Substitutions in a nanobody against a cupin type-2 domain-containing protein

The target is a cupin type-2 domain-containing protein, or possibly one domain of it.

Target sequence: MSGKEPYASEDEFKKRVIHYPQVPLTELVPGSNSHLVFGERAMVSFLTMSANSYFPPHRHEAEQIMTVIEGYMDEIIEGKLYRVKKGDVIILPSNIEHGGRLREVDCKVIDIFIPPREDYREKYLKTLEKAKKGKN

Starting nanobody, numbered sequentially rather than by an antibody scheme: QVQLQESGGGLVQAGGSLRLSCAASGSLSVQFVMGWYRQAPGKQRELVAAIIGYSYTYYANSVKGRFTISRDNAANTVYLQMNSLKPEDTAVYYCNVNTPDSEDDVEDYWGQGTQVTVSS

Predicted complex (target, then binder):
Amino acid sequence: MSGKEPYASEDEFKKRVIHYPQVPLTELVPGSNSHLVFGERAMVSFLTMSANSYFPPHRHEAEQIMTVIEGYMDEIIEGKLYRVKKGDVIILPSNIEHGGRLREVDCKVIDIFIPPREDYREKYLKTLEKAKKGKN
Amino acid sequence: QVQLQESGGGLVQAGGSLRLSCAASGSLSVQFVMGWYRQAPGKQRELVAAIIGYSYTYYANSVKGRFTISRDNAANTVYLQMNSLKPEDTAVYYCNVNTPDSEDDVEDYWGQGTQVTVSS
């Protein structure tokens, strides 16, 4: 006897599944825009960095794992340039100085932060505030 | 469709406490933002406190250390515990939910508002 597949209800689905392109874009720095998704102990950033832009060197307590999914760029790590391309995974330990220099093409990456970044949470709230005012 | 039911407002003396609650009915995305805004007479509406997803919280500087936002996961209910109330906290408080329910839009839902009045 076959049974029906136990698919989640729409309510159950929404409690666990986010379609990330629907998340409003948050500007992290000029030329860098992200769909920010927050888990309990980690967050994910679906980031597009525009050609010829610059992500200034900075540091943060969260560990960052960056996966390049489209294009290429020069990642700056402790003052050294690392040419990274689609399929590369960059490991950025807590508080390491890093940034990015974009060349002639856009670069798309998925960043994982552990734990979630508080400064990105605040930027996300500001993005939602702008969306509310823009519709009214 | 999300409907919001607020409660807990009232009149209180300065230094007192109130607890607001907001129950949401309907389907909510796991990445919803639920929170409280307030509007005093003649002023623009301002964000007071919010929860993003599981337990991430935000507080306006004017209320940090005095207000605490919390959530009952089982009941889709958010609370605002307001301690050490001041006359300048007098306002209508609105519950708000944002959820990404459409491809290009953020669904934005508001409660009816509940009056908080803090006397000196």

All structures and binding outcomes here come from computation, and none from experiment.

1. N98L+P100R is predicted to diminish binding relative to the starting nanobody, which remains the baseline. In the binder's CDR3, Asn98 rests against target Leu128 and Pro100 against target Gln22. The mutant cannot be placed reliably on the target, so there are no new contacts to read. Trading a rigid proline for a long, charged arginine may unsettle the loop, but the leucine could also be responsible.

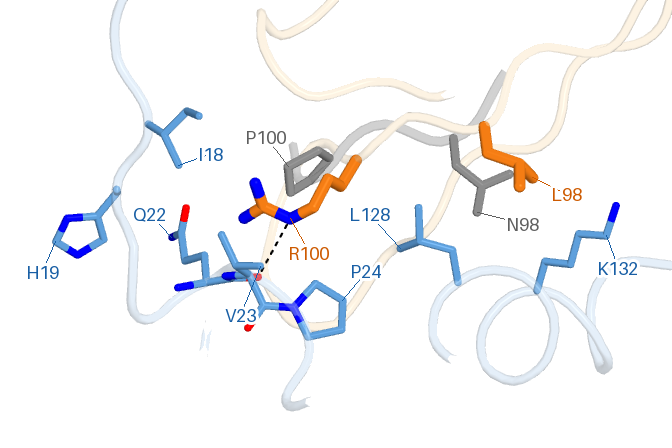
N98L+P100R near target Gln22, Pro24 and Leu128, with old side chains in gray, new ones in orange and target residues in blue. Dashes in these pictures mark polar contacts in a single prediction; only those that persist from model to model count as bonds in the text.

2. With Y54Q+Y58R in CDR2, predicted affinity falls. Binder Tyr54 lies against target Gly39 and Glu40, and binder Tyr58 covers the helical target residue Leu125. No dependable pose emerges with polar, flexible chains in their place, which suggests that at least one ring supplies useful packing.

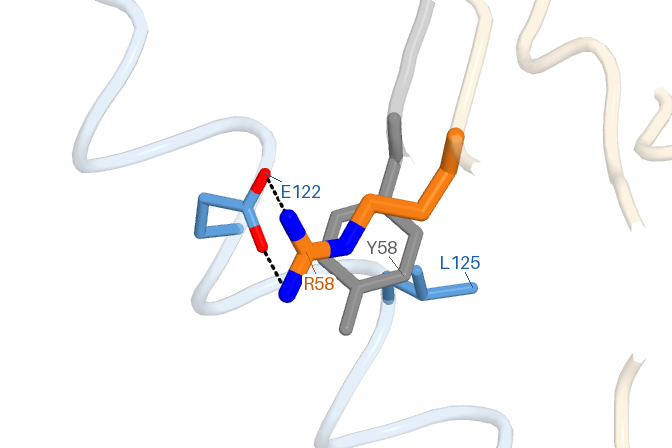
Y58R beside target Glu122 and Leu125.

3. Y56S+N98T is predicted to boost binding and becomes the baseline. Binder Tyr56 had hydrogen-bonded to the backbone of target Glu40 and leaned on Pro116 and Arg121; the much smaller Ser56 hydrogen-bonds to that arginine instead. Binder Thr98 keeps the contact with target Leu128 and adds packing and a hydrogen bond to Lys132. Threonine's methyl and hydroxyl plausibly suit this partly greasy, partly charged site, though either substitution could carry the gain. Elsewhere, binder Tyr54 finds a hydrogen bond to the backbone of target Lys15, while binder Asp101 loses its salt bridge to target Lys14.

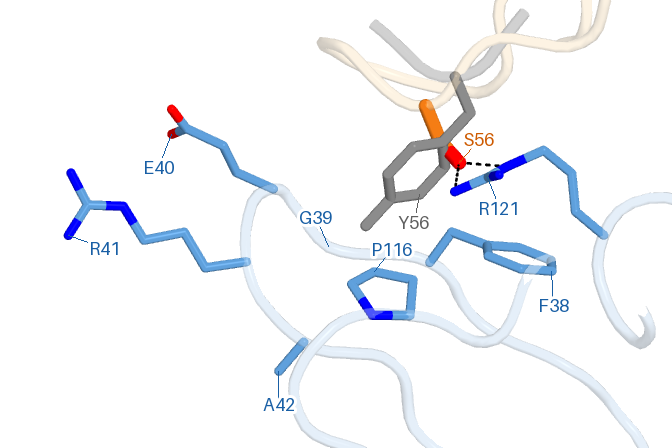
Y56S among target Phe38, Glu40, Pro116 and Arg121.

4. S102Q+D105Y leaves predicted affinity essentially unchanged and is not kept. Binder Ser102 only grazes target Gln22, and Gln102 has no lasting partner. Binder residue 105 just brushes target Pro24 as either aspartate or tyrosine, so the larger side chains seem to find nothing to hold.

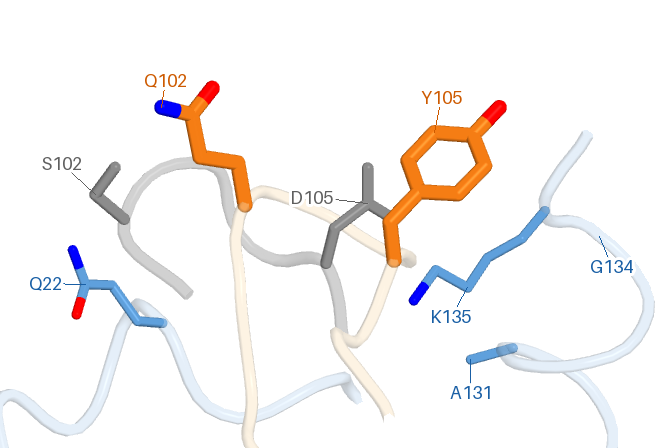
S102Q+D105Y with target Gln22, Ala131 and Lys135.

5. Predicted affinity falls sharply for A50L+Y54F. In the baseline, binder Ala50 makes no steady target contact, while Tyr54 bonds to the backbone of target Lys15. The mutant yields no trustworthy pose. Phenylalanine lacks the hydroxyl that probably makes this bond, and leucine may crowd the base of CDR2, but the two effects cannot be separated.

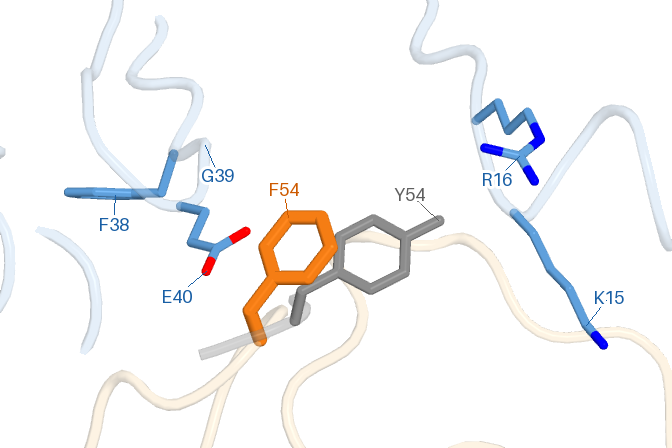
Y54F near target Lys15, Arg16 and Phe38.

6. L28V+D105E scores level with the baseline, which stays as it is. Binder Leu28 skims target Lys14, and Val28 skims both Lys14 and Lys15. Lengthening the acid at binder position 105 leaves its faint contact with target Pro24 unchanged. Both are conservative substitutions at the rim of the interface.

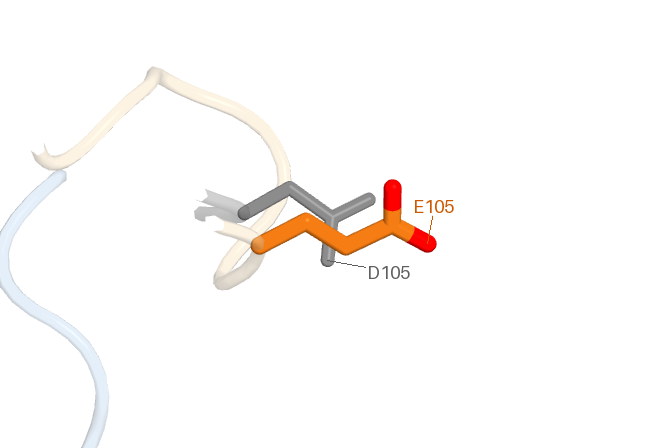
D105E, with no target residue near enough to be drawn.

7. S56D+Y58L scores far below the baseline. It replaces the binder serine that hydrogen-bonds to target Arg121 and the ring that lies across target Glu122 and Leu125, and the binding mode becomes uncertain. Aspartate might seem a natural partner for arginine, but the target's Glu40 and Glu122 are also in this region and may disfavor another acid. Lost aromatic packing could add to the cost.

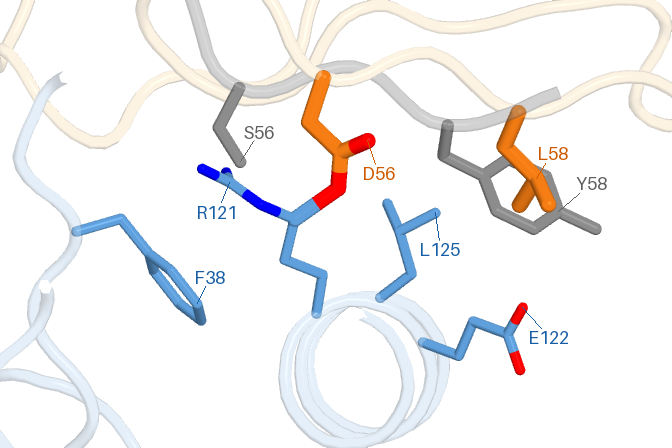
S56D+Y58L with target Phe38, Arg121, Glu122 and Leu125.

8. For Y58L+D101E, predicted affinity is lower. Binder Leu58 still meets target Leu125 but no longer covers Glu122 as the tyrosine did. Either acid at binder position 101 hardly reaches target Gln22, and a new salt bridge from binder Glu107 to target Lys135 does not make up the difference. The missing ring is the likelier cause, consistent with the earlier mutants lacking Tyr58.

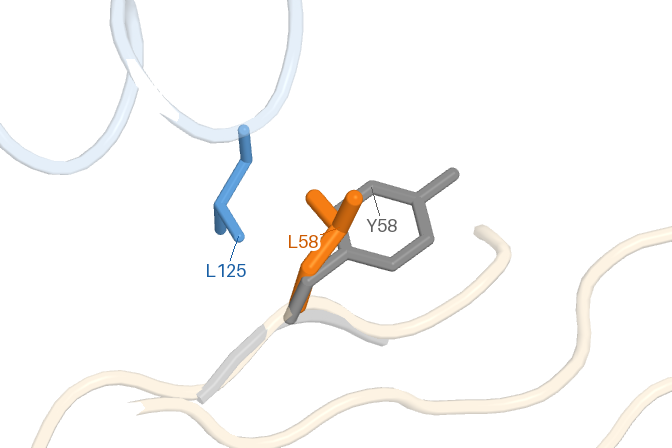
Y58L beside target Leu125, with the old binder superimposed on the new pose.

9. S27D+S56L makes no appreciable difference to predicted binding and is not carried forward. Binder Ser27 hydrogen-bonds to target Asp11, whereas Asp27 sets one negative charge beside another. Binder Leu56 exchanges the serine's hydrogen bond for packing against target Phe38 and Arg121. Binder Gln31 also gains bonds to target Tyr124 and the Leu36 backbone, while binder Tyr54 loses its backbone partner. Gains and losses may cancel, and position 56 appears able to accept a nonpolar side chain.

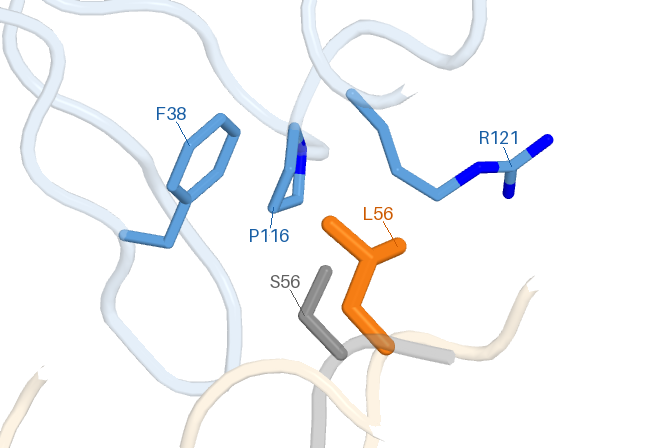
S56L next to target Phe38, Pro116 and Arg121.

10. S55R+N96I is predicted to diminish binding greatly. Binder Ser55 sits at the edge of target Glu40, and binder Asn96 hydrogen-bonds to target Lys132. An isoleucine side chain cannot make that bond, and arginine may be too bulky for the CDR2 turn despite the nearby acid. Without a reliable pose for the mutant, both explanations are conjecture.

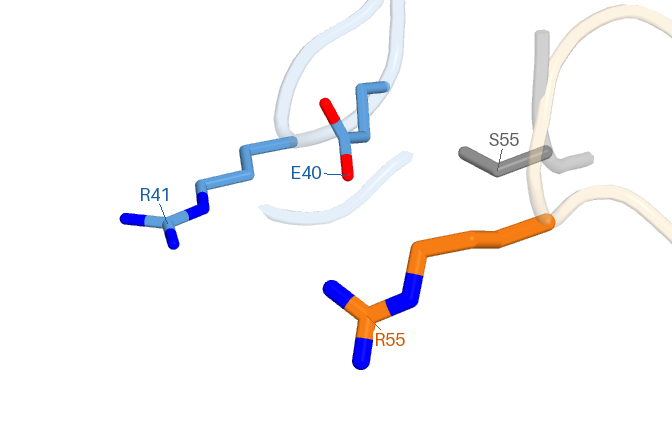
S55R near target Glu40 and Arg41.

11. S27Y+S29D+A50M+D101M gives a much lower predicted affinity. Of the binder residues replaced, only Ser27 has a definite interaction, its hydrogen bond to target Asp11; Ser29, Ala50 and Asp101 have marginal contact at most. The mutant settles into no convincing pose, so contacts do not identify the cause. As in mutant 5, however, a larger residue at position 50 accompanies a large loss.

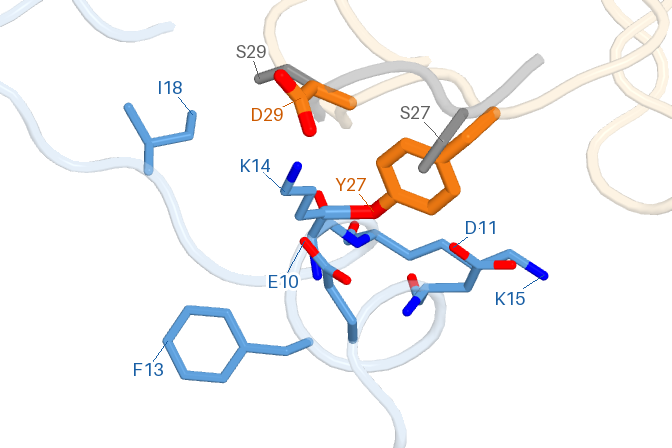
S27Y+S29D with target Asp11, Lys14, Lys15 and Ile18.

12. Predicted affinity rises with S29F+T98K, and this mutant is the new baseline. Binder Ser29 scarcely reached target Lys14 and Ile18, whereas Phe29 packs against target Gln22. Binder Lys98 keeps target Leu128 and exchanges Lys132 for Glu129, a partner of opposite charge. CDR1 contacts also rearrange: binder Gln31 gains hydrogen bonds to target Leu36 and Tyr124, while binder Ser27 and Val30 lose theirs to target Asp11 and Lys14, respectively. Added aromatic surface may outweigh those losses, but neither substitution is tested alone.

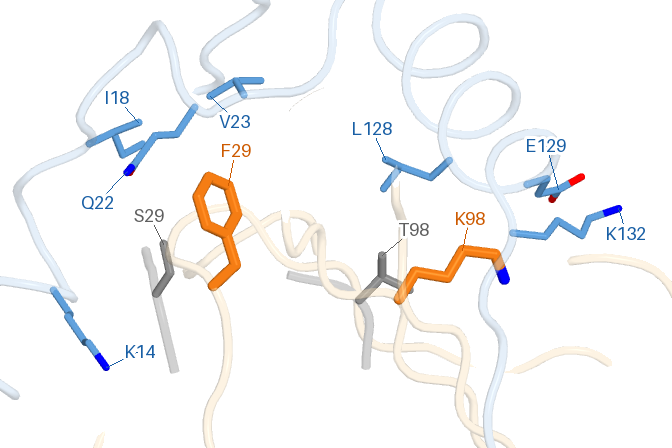
S29F+T98K with target Ile18, Gln22, Leu128, Glu129 and Lys132.

13. V30A+P100F+E103A scores above the baseline and replaces it. Binder Val30 packed against target Lys14 and Ile18; Ala30 touches Lys15 and Ile18 and restores the main-chain hydrogen bond with Lys14, perhaps because a smaller side chain lets the backbones approach. Where binder Pro100 met only target Pro24, Phe100 spreads across Gln22, Val23 and Pro24. Binder Glu103 had little contact, but Ala103 pairs its backbone with that of target Gln22, which also gains a bond from binder Asp101 while losing binder Phe29. Both loops seem to fit more closely, though the credit cannot be divided.

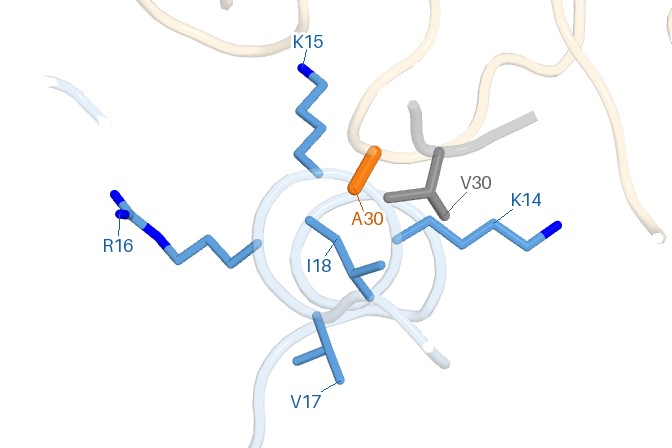
V30A alongside target Lys14, Lys15, Arg16 and Ile18.

14. With S27K+Y54A+F100L+S102M, predicted affinity is lower. Binder Ala54 loses the tyrosine's packing and hydrogen bond at target Lys15. Binder Leu100 holds target Gln22 but gives up Val23 and Pro24, and the backbone bonds from binder Asp101 and Ala103 to Gln22 disappear, although binder Asp104 gains a bond there. Neither Lys27 nor Met102 of the binder engages the target, so removal of the two rings is the most plausible explanation.

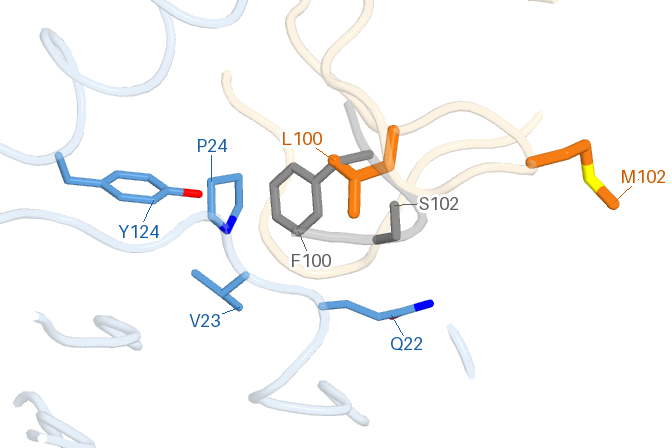
F100L+S102M near target Gln22, Val23, Pro24 and Tyr124.

15. K98T+D101A+D104Y+E107D is predicted to boost binding strongly, and all four substitutions enter the baseline. Binder Thr98 keeps target Leu128, leaves Glu129, and recovers packing and a hydrogen bond with Lys132, which now also bonds to the binder's framework Tyr37. The other substitutions add little directly: Ala101 loses the backbone bond to target Gln22, Tyr104 just brushes target Leu25, and Asp107 has no steady partner. Binder Phe29 settles against target Asp11 and Lys15, while binder Gln31 lets go of target Leu36 through Phe38. Removing a positive charge beside target Lys132 may help, as may shedding two CDR3 acids, but the contacts only partly explain so large a gain.

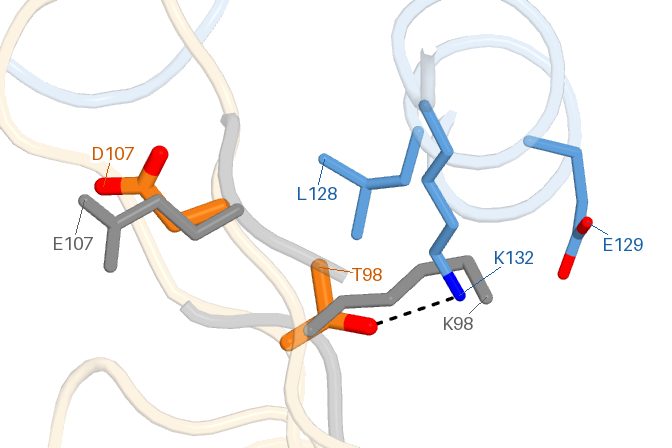
K98T+E107D with target Leu128, Glu129 and Lys132.

16. Y54D+S55R+S56T+F100S scores far below the baseline. Every binder residue replaced is engaged: Tyr54 with target Lys15, Ser55 with target Glu40, Ser56 with target Phe38 and Arg121, and Phe100 with target Gln22 through Pro24. No credible pose is found for the mutant. Stripping rings from two loops while enlarging both serines probably disturbs too much of the fit at once.

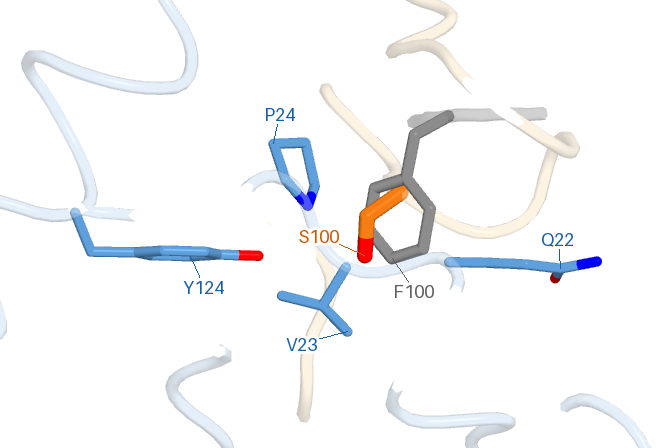
F100S beside target Gln22, Val23 and Pro24.

17. Predicted affinity falls steeply with S56V+T99Q+F100P+A101D. Binder Val56 keeps neither the serine's bond to target Arg121 nor its contact with Phe38, which binder Ile52 also loses. Since leucine was tolerated here, branching close to the backbone may matter more than the missing hydroxyl. Binder Pro100 retains target Val23 and Pro24 but not Gln22, and binder positions 99 and 101 remain peripheral. In CDR1, Phe29 comes off target Asp11 and Lys15, and renewed contacts from binder Gln31 do not compensate.

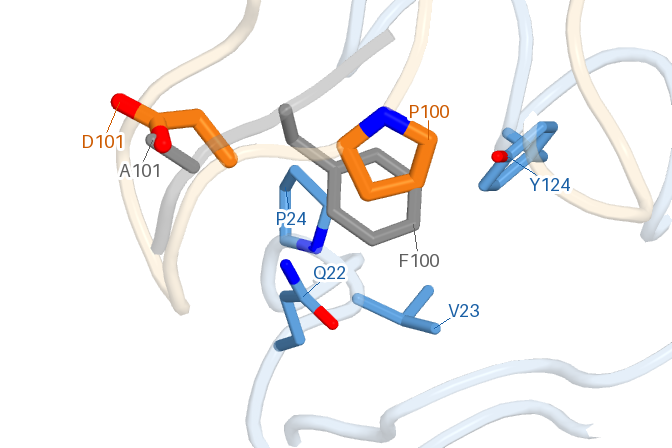
F100P+A101D near target Gln22, Val23 and Pro24.

18. Y54R+T98V+F100P is predicted to diminish binding severely. Binder Arg54 loses the tyrosine's hold on target Lys15 and brings a positive charge close to target Arg16. Binder Val98, nearly threonine's shape, preserves packing with target Leu128 and Lys132 but has no hydroxyl for the hydrogen bond. Binder Pro100 reaches only target Pro24, and binder Ser27 and Phe29 both lose target Asp11. Each substitution has a plausible cost, and their shares are unknown.

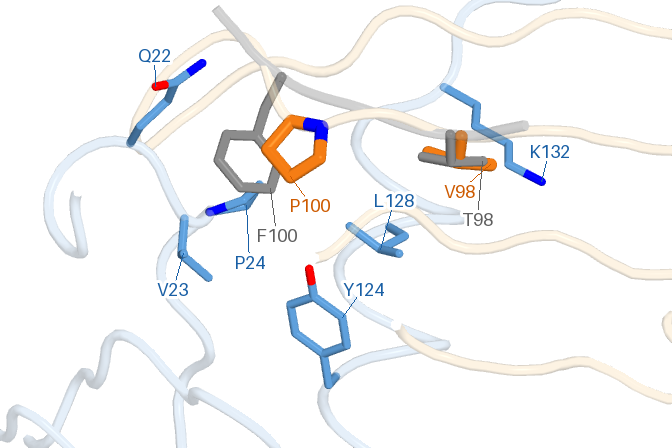
T98V+F100P with target Gln22, Pro24, Leu128 and Lys132.

The best design overall is mutant 15, which has a confidently modelled interface and a far higher predicted affinity than the start. Its net substitutions are S29F+V30A+Y56S+N98T+P100F+D101A+E103A+D104Y+E107D.

Final sequence: QVQLQESGGGLVQAGGSLRLSCAASGSLFAQFVMGWYRQAPGKQRELVAAIIGYSSTYYANSVKGRFTISRDNAANTVYLQMNSLKPEDTAVYYCNVTTFASAYDVDDYWGQGTQVTVSS

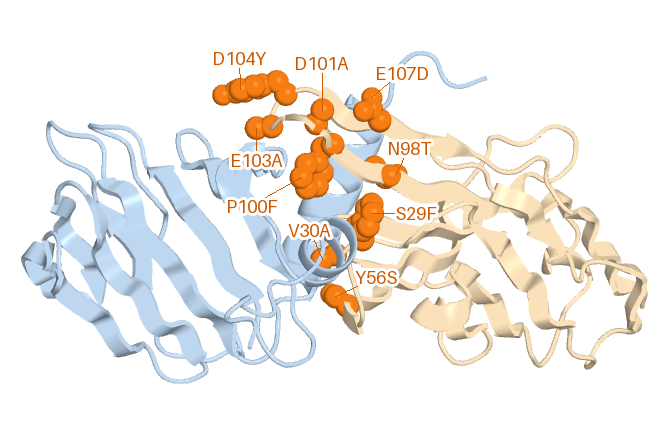
The whole final complex, with the target in pale blue, the binder in pale orange and side chains that differ from the start as orange spheres.

The predictions favor a binder that covers the target's helical face from Arg121 to Ala131 with nonpolar surface and meets the surrounding charges with polar groups. Binder Ile52 and Tyr58 cover target Leu125, while binder Val33, Thr98 and Val106 gather around target Leu128. Just beyond, target Lys132 takes hydrogen bonds from binder Tyr37, Asn96 and Thr98 and a salt bridge from Asp108. Threonine suits position 98 by serving both roles, although lysine also appeared in an improved mutant. At binder position 56, serine bonds to target Arg121, and leucine seems tolerable.

Across the target's N-terminal stretch, the predictions favor aromatic rings alongside small residues that allow backbone pairing. Binder Phe29 and Tyr54 lie against target Lys15, binder Phe100 spans target Gln22 through Pro24, and binder Ala30 and Ala103 pair with the main chain of target Lys14 and Gln22, respectively. Binder positions 28, 102 and 105 appear largely indifferent to the changes tried.

The predictions weigh against replacing binder Tyr54, Tyr58 or Phe100, enlarging Ala50, putting arginine at 55, putting an acid or a beta-branched residue at 56, and making 96 or 98 purely nonpolar. Because every mutant combines substitutions, each of these preferences is an inference from the modelled contacts and the pattern of outcomes.